Substitutions in a minibinder against a LexA repressor DNA-binding domain-containing protein from Bacteroidota

Target sequence: MRLASGNRRFRQSHVSLYSAILMYHDRASCQNPFRVSRRELMKHSAIRSYATYHKCMGELIANGLIEYEPSYHPNLASRVTLLNNNGEL

Starting binder sequence: MSKKKSKRKEELEIAKELLAKIYEEDKDDDDGEDFLKFIKDFLDYAEDNPKLLRRFLRFLKKIL

Co-folded model of the target and the binder:
Amino acid sequence: MRLASGNRRFRQSHVSLYSAILMYHDRASCQNPFRVSRRELMKHSAIRSYATYHKCMGELIANGLIEYEPSYHPNLASRVTLLNNNGEL
Amino acid sequence: MSKKKSKRKEELEIAKELLAKIYEEDKDDDDGEDFLKFIKDFLDYAEDNPKLLRRFLRFLKKIL
Repeated sequence: MRLASGNRRFRQSHVSLYSAILMYHDRASCQNPFRVSRRELMKHSAIRSYATYHKCMGELIANGLIEYEPSYHPNLASRVTLLNNNGEL
Repeated sequence: MSKKKSKRKEELEIAKELLAKIYEEDKDDDDGEDFLKFIKDFLDYAEDNPKLLRRFLRFLKKIL
């Protein structure tokens, strides 16, 4: 049985981060894109390090689960697009 | 009616089984108890939101 490395890329932090993203998307009436801050996502995902957060977000993007537009303005939350299984939208 | 309630319980149990596999695989460096706490809060939220629960279950199946 071949277990490719793909499953090992996803850890507890990826799961908790994605669940937080889903929850905030639902709170935004399922709008795409929706706004949510890094602070909110880290708080609701138990990710305590920005380096881990950035890595996990990057891996969610690379796997077609979300699109992410970070805010360069401290008063603006980032924009996240929740994608379907096929990477649509 | 009760069919919807039973399906949601089944989906919740499947999600818990898949999460247990992820928890066991990744015990090495993060606060596993914090993970379980936040996932429990999420599942409580998703219990009343079947579309959310289904999307989450699809995600878990994709990564396993």

All structures and binding effects described here come from computation, and none has been measured.

1. According to the prediction, Phe38Tyr + Ile39Phe + Phe42Glu + Phe56Gly binds much worse than the parent sequence (the best design so far, initially the starting binder). Phe42 in binder helix 2 and Phe56 in helix 3 both lose their packing against target Leu22, and Gly56 also gives up target Val15 and Ser19. The new Phe39 reaches target Val15 and Ser16, but this probably cannot replace the lost nonpolar cover.

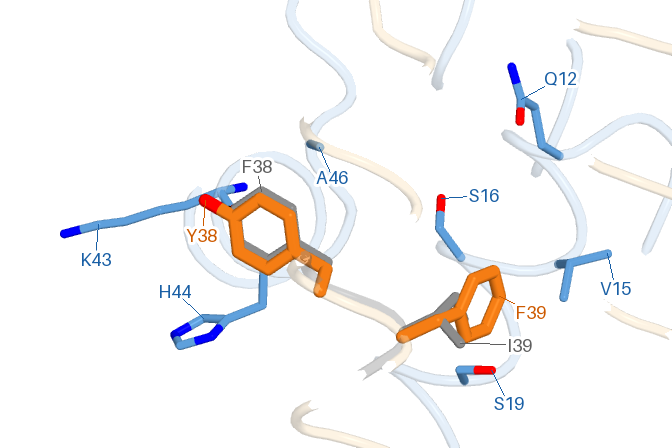
Phe38Tyr and Ile39Phe near target Val15, Ser16, His44 and Ala46, with old side chains gray, new ones orange and target residues blue. Throughout, dashed lines are the polar contacts of just the one model drawn; the text counts only contacts that most of the models share.

2. Predicted affinity class for Phe35Ser + Phe42Met + Phe59Leu + Lys62Trp: compromised. Ser35 in helix 2 trades packing on target Gln12 and Val15 for a hydrogen bond to target Ser16. Met42 loses target Ser19, Leu59 loses target Phe10, and the binder shifts. Trp62 adds contacts with target His14, Glu59 and Asn63, apparently too little to offset three missing rings.

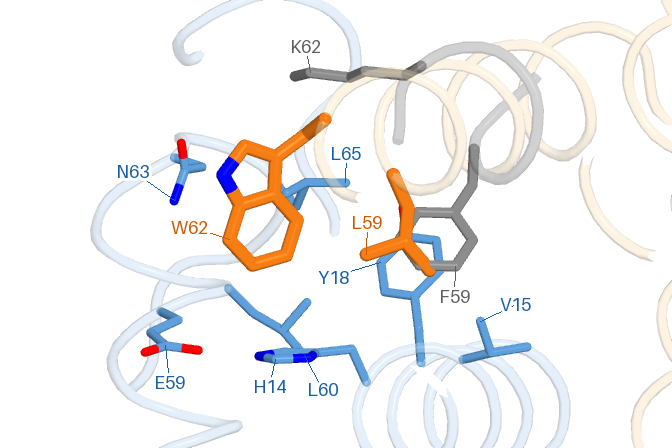
Phe59Leu and Lys62Trp near target His14, Val15, Tyr18 and Asn63.

3. The Ile22Leu + Asp28Asn + Arg58Gln + Leu64Ala mutant is predicted to bind about as well as the parent sequence, which is retained. Leu22 in binder helix 1 preserves the packing on target Gln12 and Val15, as suits a similar hydrophobic side chain. Binder positions 28 and 64 make no lasting contact, and Arg58's contact with target Asn85 seems dispensable.

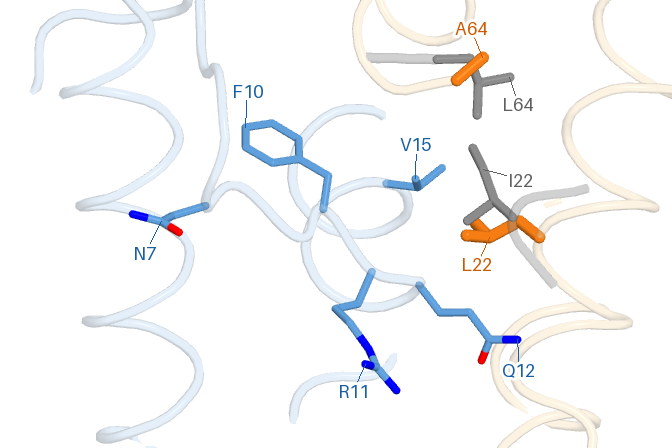
Ile22Leu and Leu64Ala with target Arg11, Gln12 and Val15.

4. Relative to the parent sequence, Asp30Leu + Asp31Gln + Phe38Asp + Ile63Asn seems in the model to leave complex formation essentially unaffected, and is not kept. Asp38 exchanges ring packing on target Lys43, His44 and Ala46 for a hydrogen bond to the Ala46 backbone. Loop residues Leu30 and Gln31 gain contacts, and Asn63 stays on target Phe10, so gains and losses may cancel.

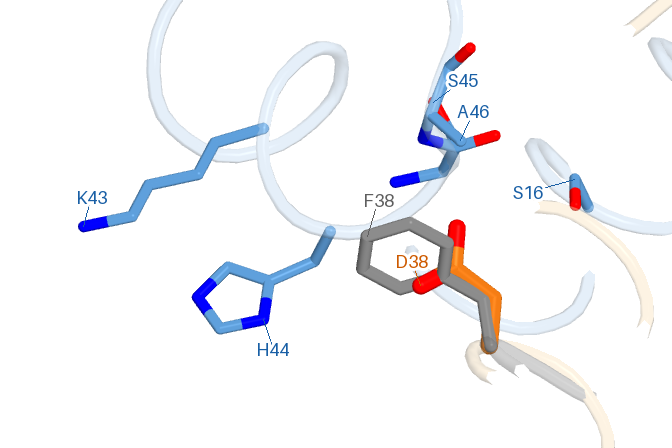
Phe38Asp beside target Lys43, His44, Ser45 and Ala46.

5. In silico, Leu19Lys + Phe35Tyr + Ile39Leu + Leu60Tyr should lower affinity. Leu39 and Tyr60 pack on target Val15, but Tyr35 and binder Ile22 lose it, and binder Asp26 loosens its hold on target Gln12. The added hydroxyl at 35 may fit poorly near this nonpolar spot, though it is not tested alone.

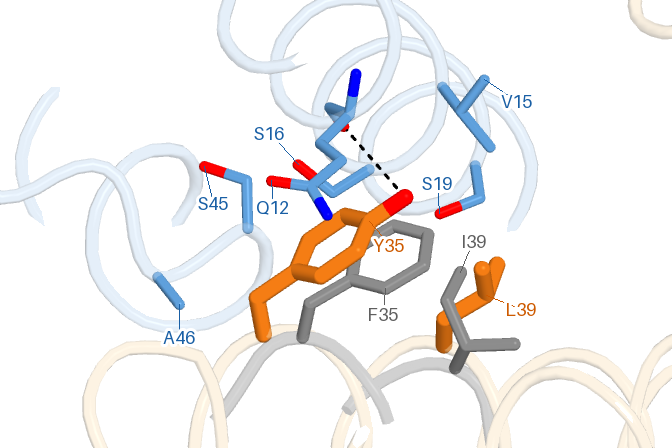
Phe35Tyr and Ile39Leu near target Gln12, Val15 and Ser16.

6. Computed annotation for Ile22Leu + Phe35Leu + Phe42Tyr + Arg58Met: affinity-reducing. Leu35 leaves target Val15 for Ser13 and Ala46, while Tyr42 keeps its contacts and adds target Met23. Mutant 3 tolerates Leu22 and the loss of Arg58, which points toward positions 35 and 42.

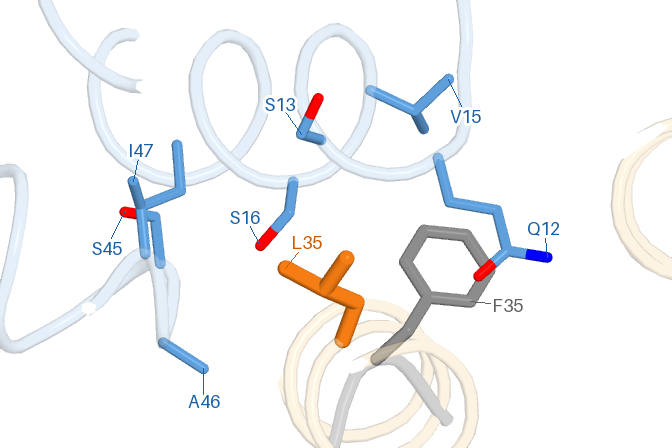
Phe35Leu among target Gln12, Ser13, Val15 and Ala46.

7. The prediction has Asp26Phe + Phe42Lys + Arg55Glu + Phe56Ile binding far worse than the parent sequence. No reliable complex emerges, so the new contacts are unknown. The substitutions remove the binder loop's salt bridge from Asp26 to target Arg11 and alter three residues covering target Leu22; any of these could matter.

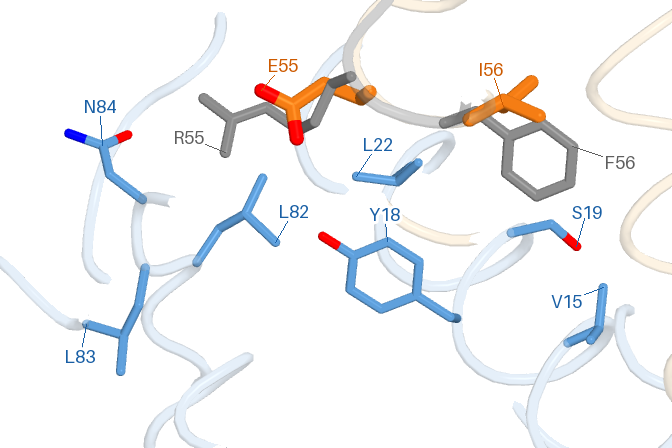
Arg55Glu and Phe56Ile overlaid on the parent's pose, near target Val15, Leu22 and Leu82.

8. Expected affinity class for Tyr23Lys + Asp34Gly + Lys62Met + Leu64Gln: essentially unaltered, so the parent sequence stays. Gly34 gives up a salt bridge to target Arg48, and Lys23 loses a backbone hydrogen bond to target Gln12. Either these bonds contribute little, or Met62 compensates by packing on target Met1 and Leu65.

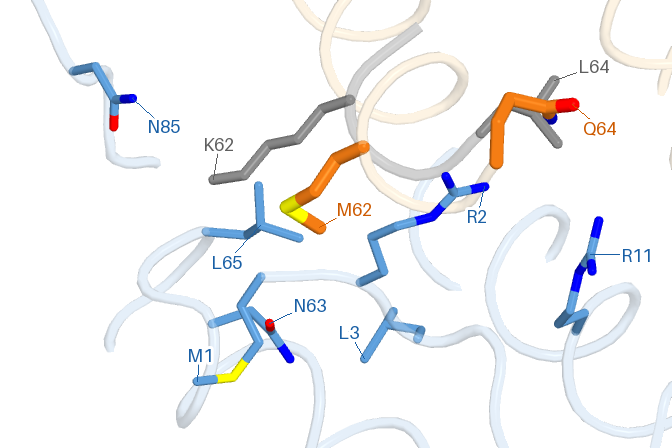
Lys62Met and Leu64Gln with target Met1, Arg11 and Leu65.

9. The Gly32Pro mutant is a stronger predicted binder and becomes the parent sequence. At the start of binder helix 2, glycine only grazes target Gln12, whereas proline packs on Gln12, Ser13 and Ala46. Binder Glu25, Asp26 and Asp28 also gain contacts with target Arg11, although Asp26 loses some with Gln12. Proline suits a helix's first turn, and may both fill space and steady the preceding loop.

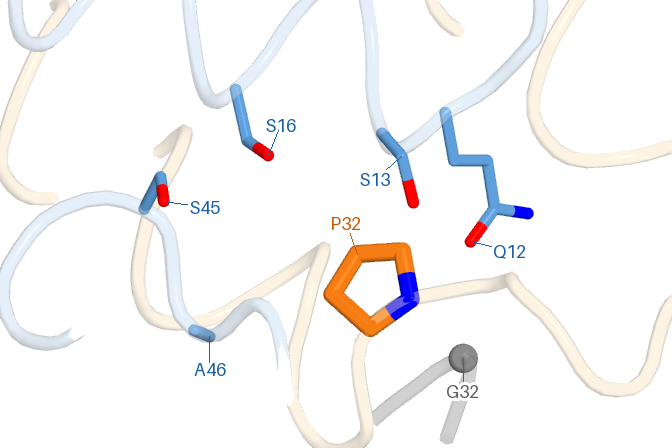
Gly32Pro near target Gln12, Ser13 and Ala46, with the old binder overlaid on the new pose.

10. Relative to the parent sequence, Leu19Ile + Phe35His + Tyr45Asp + Leu52Asn is predicted to disfavor complex formation. Asp45 in helix 2 replaces a hydrogen bond to target Asp26 with a close, probably repulsive, like charge. Asn52 gains hydrogen bonds but stops packing on that aspartate. His35 misses target Val15, as every replacement for Phe35 so far does.

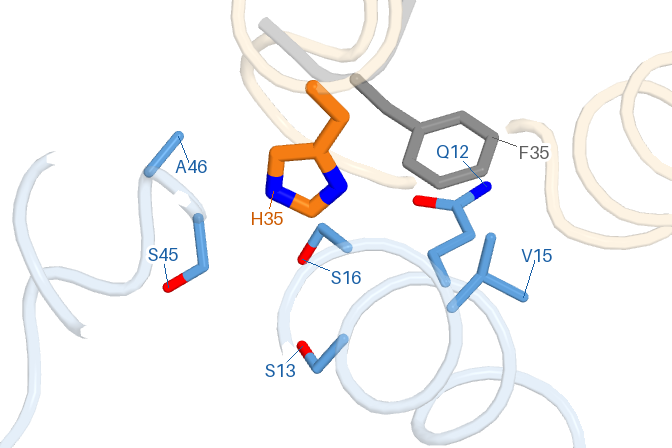
Phe35His among target Gln12, Val15, Ser16 and Ala46.

11. In silico, Ile22Gly + Asp31Ser + Phe42Glu + Arg55Tyr should sharply lower affinity, and its binding position is uncertain. Gly22 has no side chain to cover target Val15, Ser31 cannot form a salt bridge with target Arg11, and Glu42 puts charge where a ring met target Leu22 and Met23. Their effects cannot be separated from the loss of Arg55.

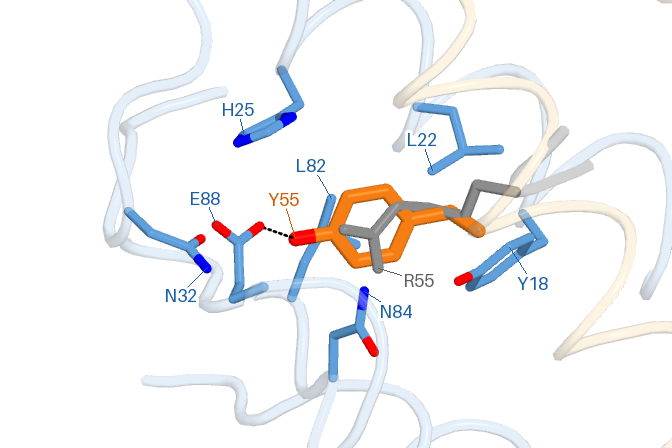
Arg55Tyr near target Tyr18, Leu22, His25 and Leu82.

12. Predicted annotation for Leu19Met + Glu25Lys + Leu53Ala + Arg55Gln: strongly affinity-reducing. Lys25 in helix 1 forfeits salt bridges to target Arg9 and Arg11, a patch that should prefer acidic partners. Gln55 still packs on target Leu22 and Leu82 but loses the hydrogen bond to the target Leu83 backbone. Ala53, away from the interface, might weaken the binder's own packing.

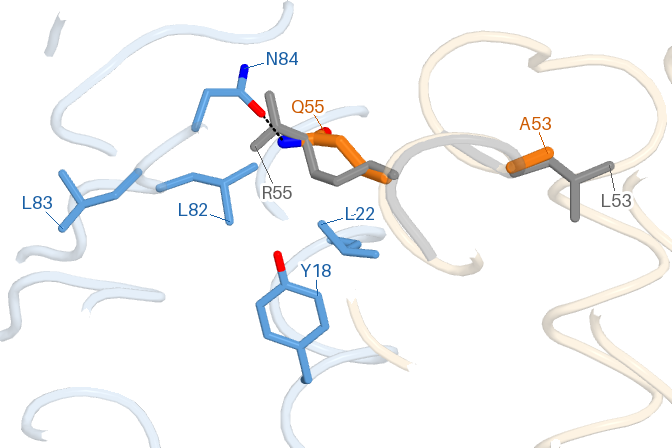
Arg55Gln and Leu53Ala with target Leu22, Leu82 and Leu83.

13. According to the prediction, Asp34Gly + Tyr45Ile + Asn49Arg + Phe56Thr binds better, and it is the new parent sequence. Arg49, in the loop before helix 3, forms a salt bridge with target Asp26 despite nearby target Arg27. Ile45 keeps target Met23, while Asp34 had already lost its contacts. Thr56 barely reaches target Leu22, so a ring there is not essential. The binder shifts and its loop regrips target Arg11 and Gln12; no single substitution can be credited.

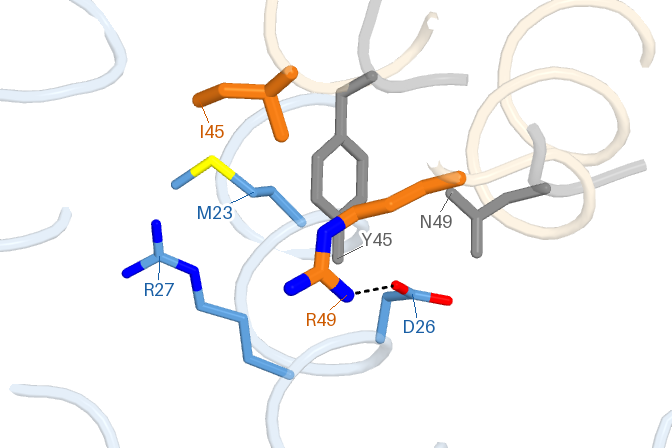
Tyr45Ile and Asn49Arg facing target Met23, Asp26 and Arg27.

14. Computed affinity class for Asp26Pro + Phe42Leu + Arg49Leu + Ile63Ala: severely compromised, with no dependable binding position. Proline lacks a backbone NH, which could disrupt binder Asp26's main-chain pairing with target Gln12. Leu49 cannot keep the salt bridge to target Asp26, and smaller side chains replace those on target Ser19 and Phe10.

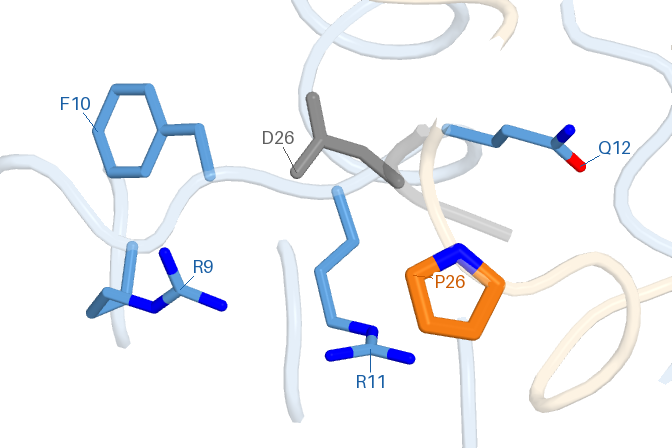
Asp26Pro overlaid on the parent's pose, beside target Arg9, Arg11 and Gln12.

15. The Phe38Asn + Leu52Met + Phe59Trp + Lys62Glu mutant is a much weaker predicted binder than the parent sequence. Asn38 hydrogen-bonds to target Ser19 and His44, and Trp59 in helix 3 touches more target residues than phenylalanine does. However, Met52 loses target Met23, and the binder loop loses backbone bonds at target Arg11 and Gln12 while forming others. The contacts do not clearly explain so large a drop.

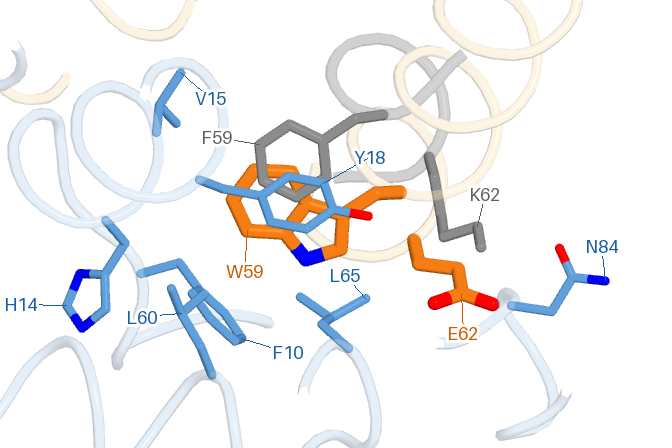
Phe59Trp and Lys62Glu near target Phe10, Val15, Tyr18 and Asn84.

16. Relative to the parent sequence, Leu52Lys seems in the model to strongly disfavor complex formation. This helix 3 position still packs on target Leu22, Met23 and Asp26, and lysine adds a hydrogen bond to target His25. But binder Arg55 loses its own bond to His25, and binder Lys51 leaves target Cys30. A charged side chain probably suits this partly nonpolar site less well than leucine.

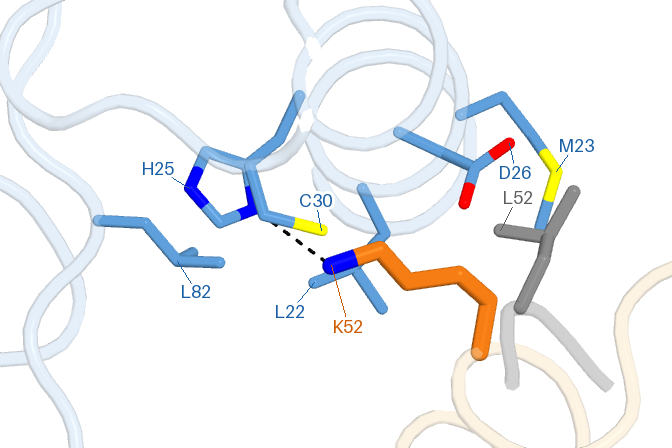
Leu52Lys against target Leu22, Met23, His25 and Asp26.

17. In silico, Asp30Leu + Asp31Gly + Phe38Trp + Leu60Asp should greatly lower affinity, and no convincing complex forms. Mutant 4 tolerates Leu30, but binder Asp30 now hydrogen-bonds to target Thr52 and the backbone of Arg48 and Ser49, which leucine's side chain cannot do. Trp38 may also crowd target Ser16 and Ser19, and Asp60 brings charge near target Val15.

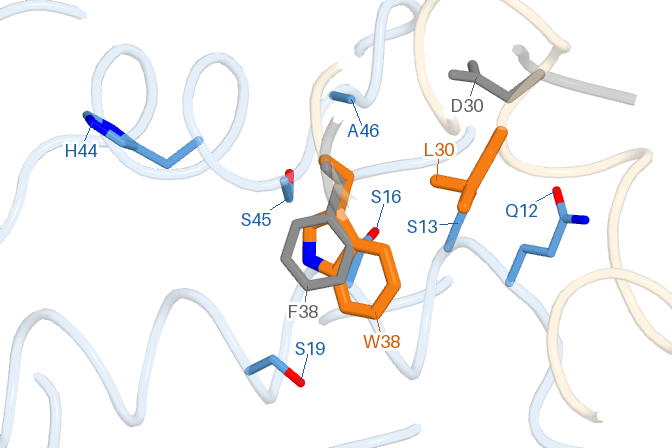
Asp30Leu and Phe38Trp overlaid on the parent's pose, near target Ser16, Ser19 and Ser45.

18. Predicted annotation for Met1Gln + Ile22Val + Asp31Asn + Lys51Arg: affinity-enhancing, and the mutant becomes the parent sequence. Loop residue Asn31 adds hydrogen bonds to target Arg48 and the Ala46 backbone, and binder Asp30 gains one to target Ser49. Val22 and Arg51 preserve the old contacts, and Gln1 makes none. The richer loop network is a plausible cause, since an amide can donate as well as accept bonds, but Asn31 is not isolated.

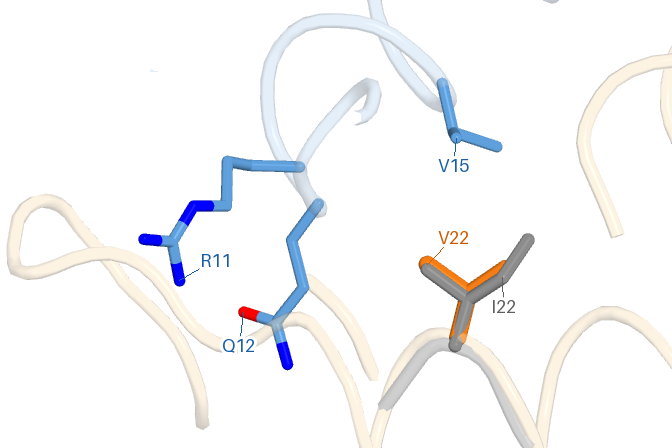
Ile22Val beside target Arg11, Gln12 and Val15.

19. The prediction has Asp26Lys + Ile45Leu + Arg55Leu + Leu60Lys binding far worse than the parent sequence. Lys26 keeps the backbone pairing with target Gln12 but loses the salt bridge to target Arg9, placing positive charge among arginines. Leu55 still covers target Leu22 but cannot hydrogen-bond to target His25. These polar losses seem likelier causes than Leu45, which stays on target Met23.

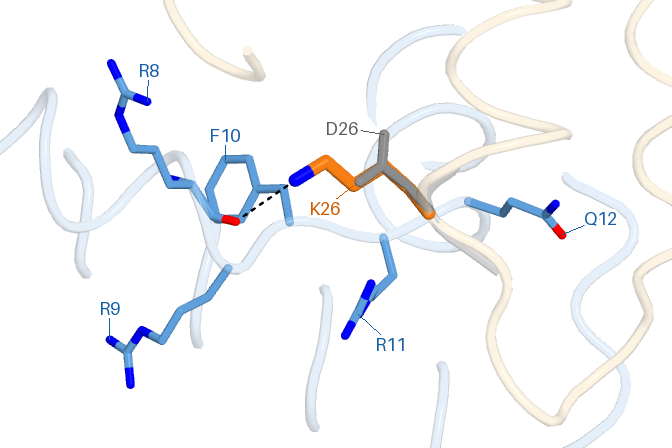
Asp26Lys among target Arg8, Arg9, Arg11 and Gln12.

The best design is mutant 18, which carries the substitutions of mutants 9 and 13 and is predicted to bind far better than the starting binder.

Final binder sequence: QSKKKSKRKEELEIAKELLAKVYEEDKDDDNPEGFLKFIKDFLDIAEDRPRLLRRTLRFLKKIL

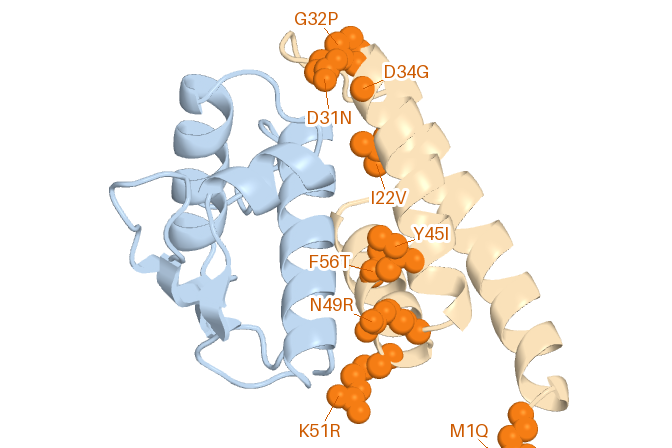
The final complex, with the target pale blue, the binder pale orange and side chains that differ from the start as orange spheres.

The predictions favor nonpolar cover along the target helix from Val15 to Met23: binder Phe35 and Phe59 around Val15, an aliphatic residue at 22, Phe42 on Ser19, and Leu52 on Leu22 and Met23. Every mutant replacing Phe35, Phe42, Leu52 or Phe59 fares worse, although only Leu52 is tested alone. Binder positions 45 and 56 can do without rings.

Around this patch, the predictions favor matched polar groups. Binder Asp26 meets the target's arginine-rich loop, while Asp30 and Asn31 hydrogen-bond around target Ala46 to Thr52. Binder Arg49 pairs with target Asp26, and Arg55 combines packing on target Leu22 with a hydrogen bond to His25. Proline at binder position 32 is the one substitution that improves predicted binding on its own.

The predictions argue against charge at binder positions 42 and 52, lysine facing target Arg9 and Arg11, and an acid facing target Asp26. Extra contacts alone do not ensure better predicted binding.